The target is a bacterial colicin E5-related ribonuclease, or possibly one domain of it.

Target sequence: MGGVTKRVTTQFEKKIEKQMGKRGWDKDSVNSTIESPHKTVSTRDTRWNSDGTRRDEPATAYIREDGHYVVRNDNDGTIVQISNLNKADWRSPFE

Starting nanobody, numbered sequentially along the chain: QVQLQESGGGLVQAGGSLRLSCAASGNTFDDDDMGWYRQAPGKEREFVAAIKGDDSTIYADSVKGRFTISRDNAKNTVYLQMNSLKPEDTAVYYCASAIGGYWGQGTQVTVSS

Predicted starting complex, target first:
Amino acid sequence: MGGVTKRVTTQFEKKIEKQMGKRGWDKDSVNSTIESPHKTVSTRDTRWNSDGTRRDEPATAYIREDGHYVVRNDNDGTIVQISNLNKADWRSPFE
Amino acid sequence: QVQLQESGGGLVQAGGSLRLSCAASGNTFDDDDMGWYRQAPGKEREFVAAIKGDDSTIYADSVKGRFTISRDNAKNTVYLQMNSLKPEDTAVYYCASAIGGYWGQGTQVTVSS
Repeated sequence: MGGVTKRVTTQFEKKIEKQMGKRGWDKDSVNSTIESPHKTVSTRDTRWNSDGTRRDEPATAYIREDGHYVVRNDNDGTIVQISNLNKADWRSPFE
Repeated sequence: QVQLQESGGGLVQAGGSLRLSCAASGNTFDDDDMGWYRQAPGKEREFVAAIKGDDSTIYADSVKGRFTISRDNAKNTVYLQMNSLKPEDTAVYYCASAIGGYWGQGTQVTVSS
């Protein structure tokens, strides 16, 4: 599996950019994971909008061999969630 | 798949307080969007509160001023502090995350007059 699977451009919103620094990611490592994942899992983007409504859009978890991952919204390319590379007792939710 | 476990529900008198907890397996909680919904018998699930990744909070009008959502990233846990409880707050309370749309079993809150 792996490789280029979607034709959206990855979008790094301000909150995710801050989160990347805290969680040990940068744009290159996120992009590499999306381009060449160990595996992918289909999921949903269910983030809240500022008005309290909730999204329900297709998303993909791009998973590295070590289980760390990036989740990207399939429609708009925004990053929904990234795992924490800096947490020693981290466990993958996609097993 | 993220596993969400709600707890802290119970029977409480009107005017009382409860604190609900939502724990997740793995470290996917910190600075992620999380929220609470509730469902009374025969009614649709309704939004209660959410905490977004930037820690901004959103509350349904019916709970503003009485309920507070918060998180403890070290414990990978989100809380709903419920004060000044009313019988109309009686429901099963569910937490939810930015990923998936999966619901746990929920935790029952019953407010007696």

Nothing here comes from an assay: all structures and effects on binding are predicted.

In round 1, is a nanobody with G26->Y, D31->N and K52->L predicted to bind less well than the reference, our best design so far?

Result: No, about as well, so the starting design remains the reference. In CDR1, Y26 only grazes the target, and N31 trades a salt bridge to the target's K22 for packing against R23. In CDR2, L52 cannot keep lysine's hydrogen bond to the target's W48 backbone. A new salt bridge from binder D33 to target K15 may compensate.

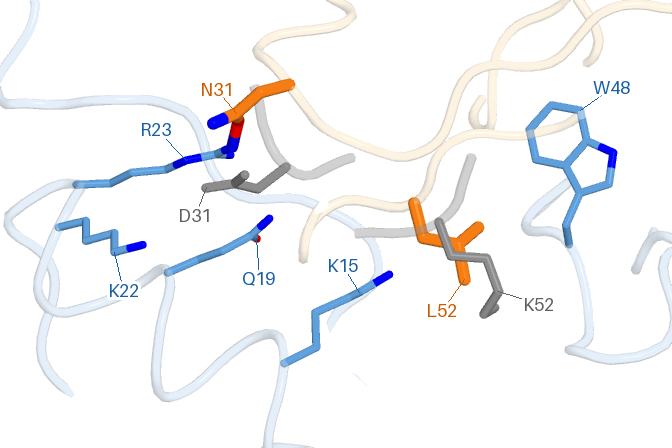
D31->N and K52->L near target K15, K22, R23 and W48, with old side chains gray, new ones orange and target residues blue. In every panel, a dashed line is a polar contact in that particular model; the discussion ignores those that don't recur across predictions.

Are the CDR1 mutations D32->V, D33->R and M34->Q favourable for predicted binding?

Result: No, strongly unfavourable, and no reliable pose emerges. Valine cannot reproduce D32's salt bridge to the target's R23 or its hydrogen bonds to Q19 and Q81. Arginine puts a positive charge where D33 lay against the target's R47 and W48, so repulsion is a plausible culprit.

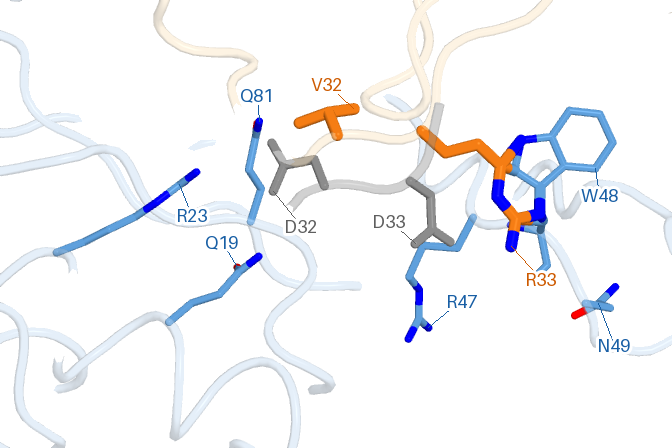
D33->R and D32->V with target Q19, R23, R47, W48 and Q81.

Where does a variant with N27->I, D30->N and G100->D land relative to the reference?

Result: Below it in predicted binding. Residue 27 moves from the target's W90 to P93, and neutral N30 loses the salt bridge to R23. In CDR3, D100 keeps its backbone bond to the target's R44, but framework Y37 stops hydrogen bonding to the target's W48. The lost polar contacts may outweigh the new packing.

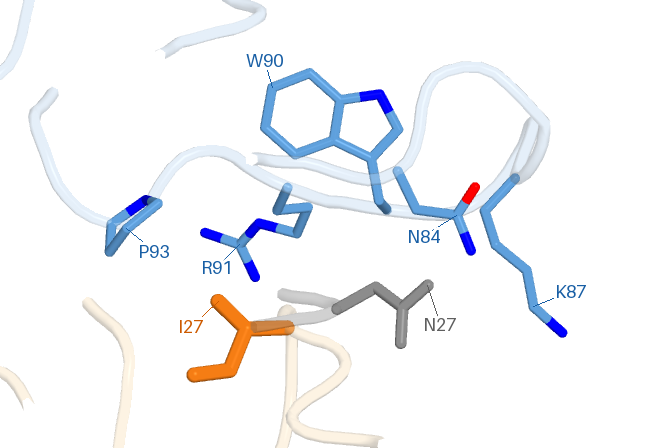
N27->I beside target W90, R91 and P93.

Do T28->S, G53->T and G100->K weaken predicted binding?

Result: Yes, they do. S28 and T53 add hydrogen bonds to the target's R91 backbone and Q19, respectively. However, K100 loses glycine's backbone bond to the target's R44, perhaps because a long, positive side chain sits poorly beside arginine. Binder D30 and D31 also give up their original salt bridges, though D31 finds another with the target's R23.

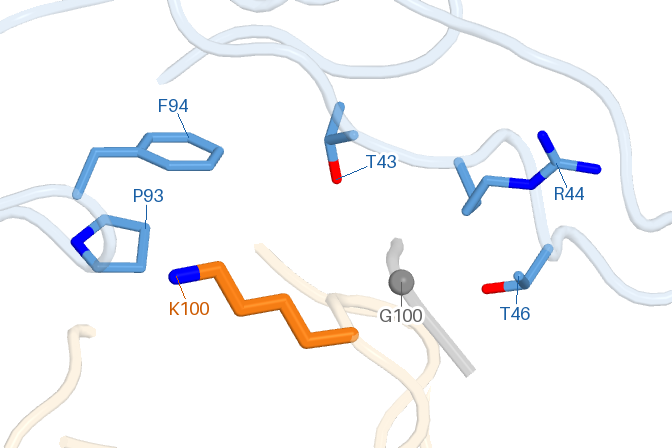
G100->K near target T43, R44 and T46.

Would D32->I, D33->E and M34->L be a favourable change?

Result: Yes, predicted binding improves greatly, and this becomes the reference. Glutamate reaches one carbon farther than aspartate, and E33 forms a salt bridge with the target's K15 while still lying against W48. I32 gives up all of aspartate's steady contacts, L34 only brushes the target's W48, and binder D30 loses its salt bridge. The longer acid may help, but the contacts alone don't explain so large a gain.

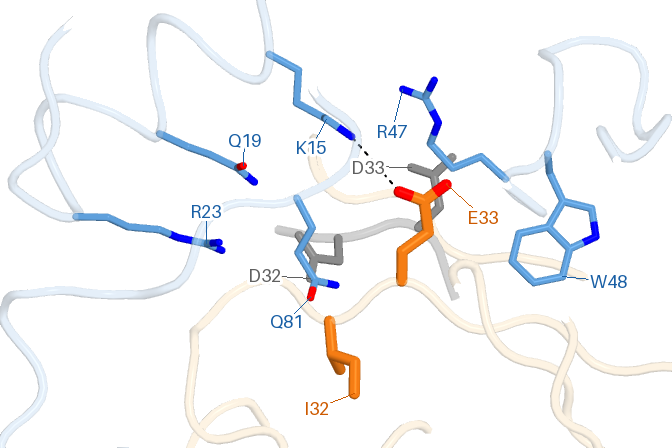
D33->E and D32->I with target K15, Q19, R23, R47, W48 and Q81.

Where do G26->I, A50->D and G100->S put the design?

Result: Far below the reference in the prediction, with no dependable pose. A50 in CDR2 lay against the target's W48, so aspartate would press a charge against a large aromatic ring. Replacing the glycines could also restrict the loops, including the stretch where G100 bonded to the target's R44 backbone.

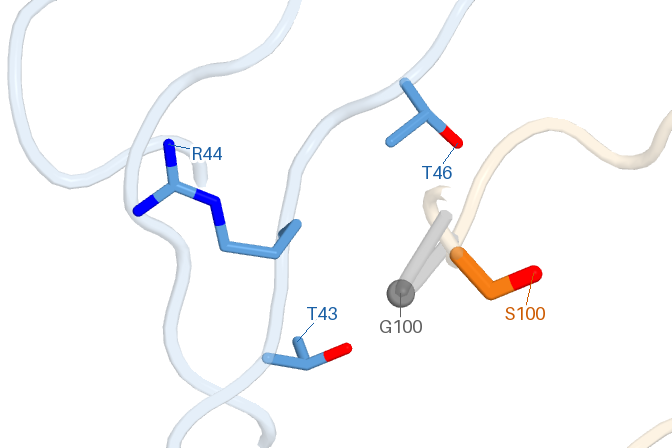
G100->S near target T43, R44 and T46.

Is a variant with G26->Y, T28->P and L34->P expected to bind less well than the reference?

Result: Yes, much less well. Y26 rests on the target's R91, and P28 keeps threonine's contact with W90. But binder Y37 loses its hydrogen bond to the target's W48, and binder Q1 and F29 lose contacts with P93 and Q81. Proline has no backbone NH and may distort the strand at position 34.

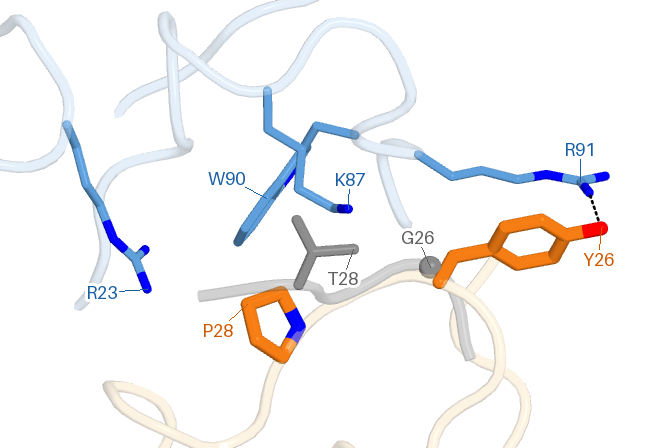
T28->P and G26->Y near target K87, W90 and R91, with the old binder overlaid on the new pose.

Do F29->W, G100->L and G101->L favour binding?

Result: No, they are predicted to harm it badly. F29 lay against the target's Y69 and Q81, whereas the larger tryptophan finds no steady partner. The leucines touch the target's F94, R44 and T46, but the glycines' backbone bonds to R44 and T46 vanish, as does binder S97's bond to T46. Hydrophobic contact seems a poor substitute for this backbone pairing.

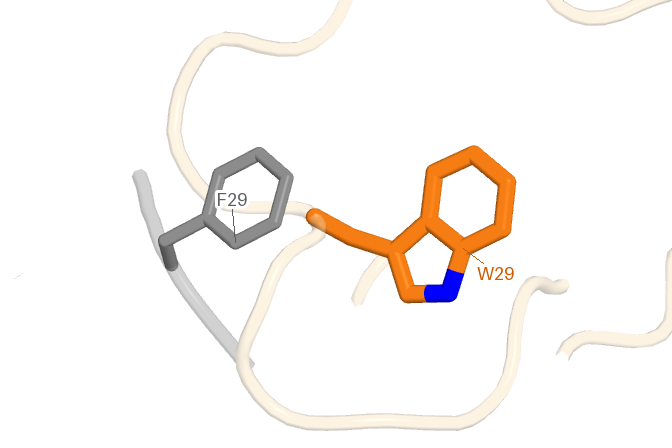
F29->W, with the old binder overlaid on the new pose and no target residue close enough to draw.

How does a variant with A50->I, K52->M and I99->H compare with the reference?

Result: It falls far below in predicted binding and has no trustworthy pose. I99 in CDR3 nestled against the target's T43, V80 and Q81, a patch that may not suit a polar ring. Isoleucine at 50 could crowd the target's W48. K52 made only glancing contact, making it a less obvious suspect.

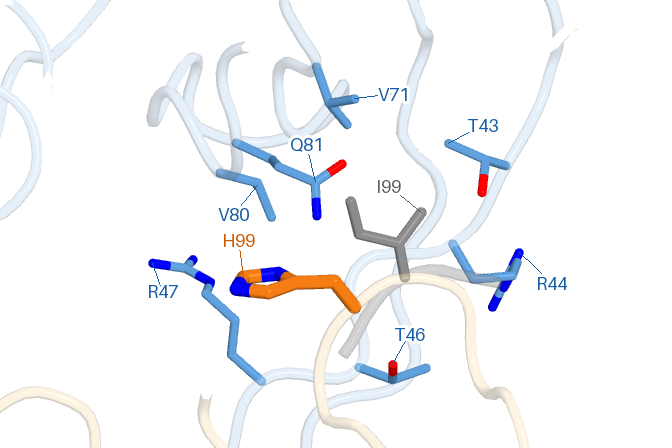
I99->H among target T43, T46, V71, V80 and Q81.

Do T28->V, F29->D and L34->M reduce predicted binding?

Result: No, it stays about the same, and the reference is kept. D29 exchanges phenylalanine's contacts with the target's Y69 and Q81 for packing on R23 and W90 and a salt bridge to R23. V28 loosens its contact with the target's W90, while M34 remains marginal. Position 29 apparently need not be aromatic.

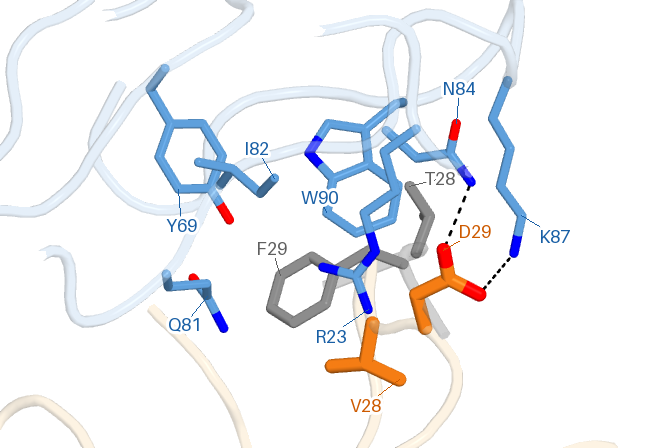
F29->D and T28->V with target R23, Y69, Q81 and W90.

Is the combination of T28->W, D31->E and E33->W a favourable one?

Result: No, it is predicted to be very unfavourable. Residue 28 moves from the target's W90 to P93. E31 keeps aspartate's salt bridge to the target's R23 and adds hydrogen bonds to Q81 and N84. W33 lies against the target's R47 and W48 but loses the salt bridge to K15, and binder A96 leaves W48. Bulk in place of the acid at 33 may be the problem.

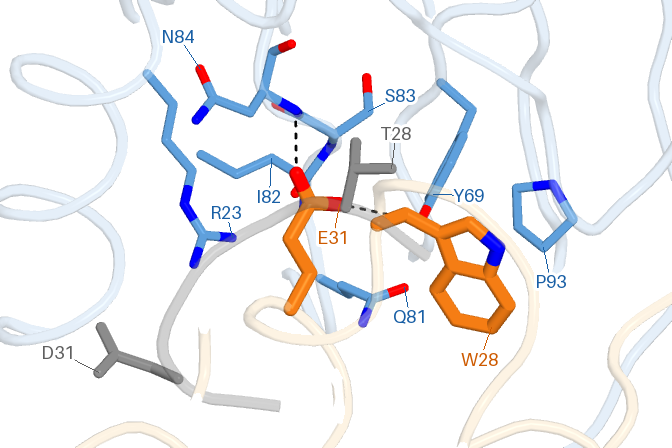
D31->E and T28->W near target R23, Q81, N84 and P93, with the old binder overlaid on the new pose.

Where does the design land with D30->S, E33->Y and L34->M?

Result: Far below the reference in predicted binding. S30 loses aspartate's backbone hydrogen bond to the target's R23, and M34 still only skims W48. Like tryptophan, Y33 contacts the target's R47 and W48 but cannot form a salt bridge with K15. Binder K52 now sits near that lysine, so removing two acids may leave repulsion unbalanced.

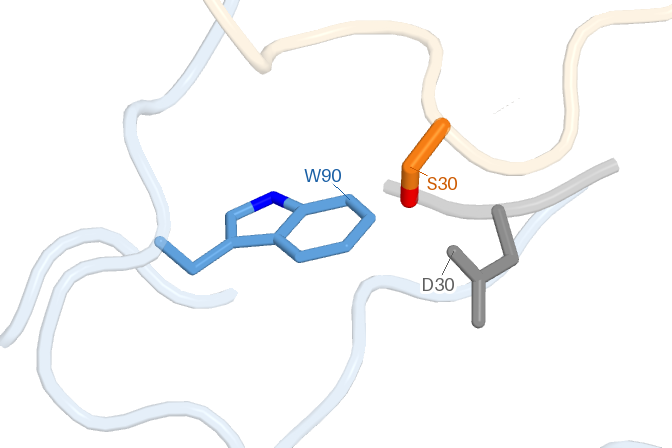
D30->S beside target W90, with the old binder overlaid on the new pose.

Is a variant with L34->M, D54->E and A98->G predicted to bind less well than the reference?

Result: No, it binds better in the prediction and becomes the new reference. In CDR2, D54 simply rested against the target's K15, while the longer E54 forms a salt bridge with K22. G98 gives up packing on the target's R47 but keeps the backbone bonds to T46 and R47. M34, back to its starting identity, remains peripheral. Binder D30 regains its salt bridge to the target's R23 and touches W90. Better charge pairing is a plausible explanation, though no mutation can take sole credit.

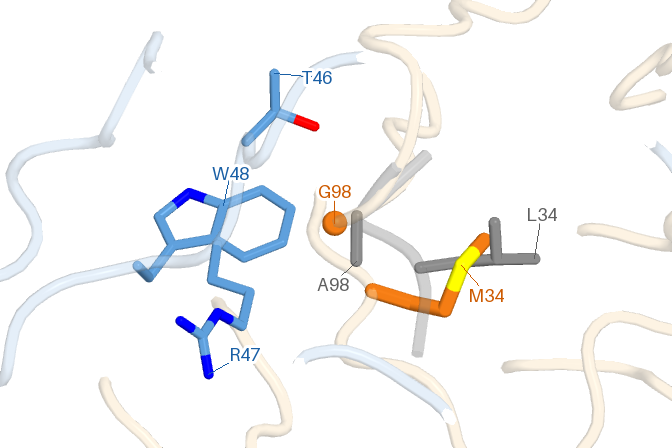
A98->G and L34->M with target T46, R47 and W48.

Are D30->P, S97->A and G98->E favourable for the interaction?

Result: No, predicted binding drops sharply. P30 loses the salt bridge to the target's R23 and the contact with W90. A97 and E98 keep their backbone bonds, and E98 adds a salt bridge to the target's K15 and a hydrogen bond to Q81. Yet binder D31, I32 and K52 all lose contacts, suggesting that proline or crowding at 98 unsettles the neighbouring loops.

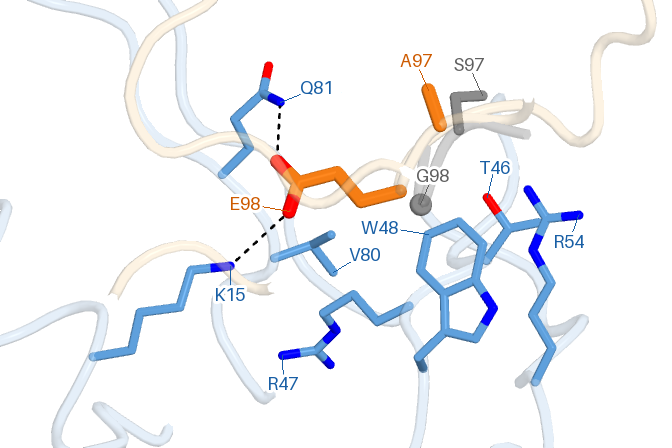
G98->E and S97->A with target K15, T46, R47, R54 and Q81.

Where do G26->N, A96->M and S97->A leave the design relative to the reference?

Result: Far below it in predicted binding. N26 has no steady target contact. In CDR3, M96 keeps alanine's contact with the target's W48 and extends to R54, while A97 loses its backbone bond to R54. Methionine may be too large here, or serine's hydroxyl may help shape the loop.

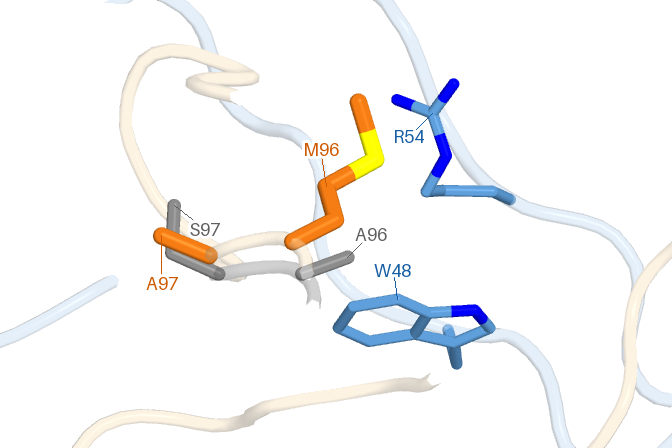
S97->A and A96->M near target W48 and R54.

Do T28->F, I58->F and S97->W weaken predicted binding?

Result: Yes, greatly. F28 settles against the target's W90 and P93, where threonine made only light contact with the target. In CDR2, F58 spreads from the target's S50 onto D51 and G52, and W97 preserves serine's backbone bonds. The contacts don't explain the decline, though these large rings could strain the binder.

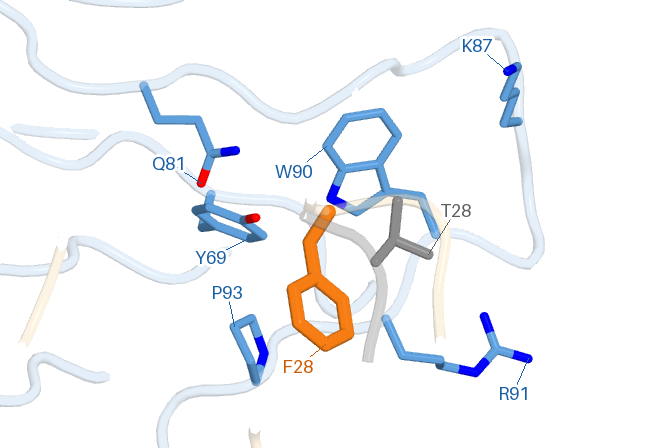
T28->F near target Q81, W90, R91 and P93.

Would I58->V, G98->K and Y102->D be a favourable change?

Result: No, the prediction is far worse, and the pose shifts. The shorter V58 loses the target's S50, while D102 in CDR3, like tyrosine, only grazes R54. K98 keeps its backbone bonds and adds contacts with the target's R47, W48, V80 and Q81, but binder D30 lets go of R23 and W90. As with glutamate, a long side chain at 98 may gain local contacts at CDR1's expense.

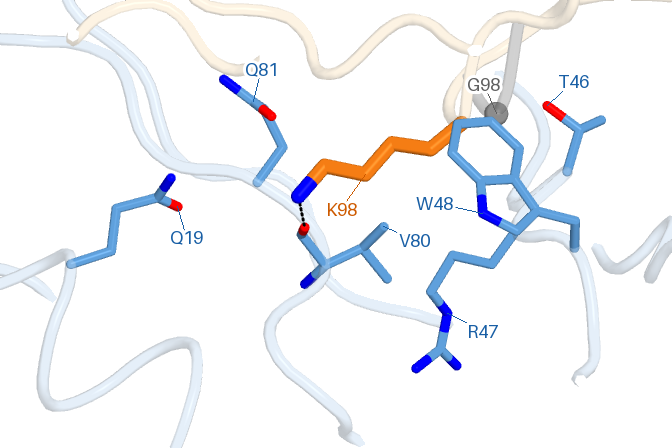
G98->K among target T46, R47, W48, V80 and Q81.

The best design overall comes from round 13. It carries D32->I, D33->E, D54->E and A98->G, has a confidently modelled interface, and is predicted to bind far better than the starting nanobody.

Final sequence: QVQLQESGGGLVQAGGSLRLSCAASGNTFDDIEMGWYRQAPGKEREFVAAIKGEDSTIYADSVKGRFTISRDNAKNTVYLQMNSLKPEDTAVYYCASGIGGYWGQGTQVTVSS

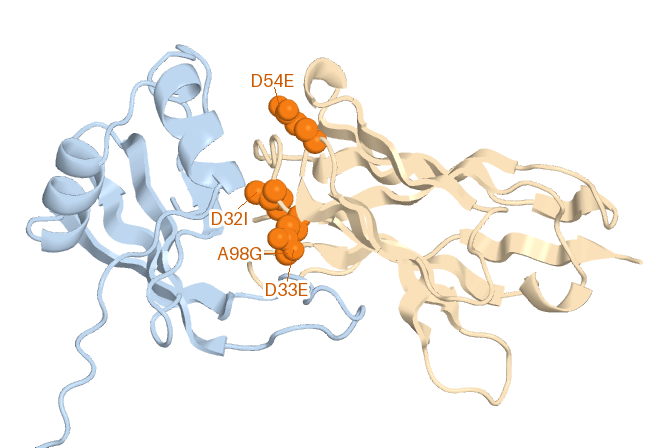
The final complex, with the target pale blue, the binder pale orange and side chains that differ from the start as orange spheres.

So what does this target want? The predictions favour a snug seat for its W48, formed by binder Y37 and F47 and the small A50 and A96. They also favour a compact CDR3, with S97, G98, G100 and G101 making backbone hydrogen bonds to the target's R44, T46, R47 and R54. Hydrophobic I99 covers the target's V80 and Q81, and I32 also ends up against Q81.

Around this core, the predictions favour acids facing the target's basic residues: D30 pairs with R23, and E54 with K22. Glutamate is also favoured at 33, although in the final model it lies against the target's R47 and hydrogen bonds to the W48 backbone instead of pairing with K15.

The predictions argue against aromatic or positive residues at 33, large rings at 28, prolines in CDR1, larger residues at 50 and 96, long side chains at 98, and replacing S97 or G100. Since the mutations came in groups, these are patterns rather than isolated effects. Across them, extra contacts often accompany weaker predicted binding, so preserving the backbone pairing and the fit around the target's W48 looks more valuable than adding bulk.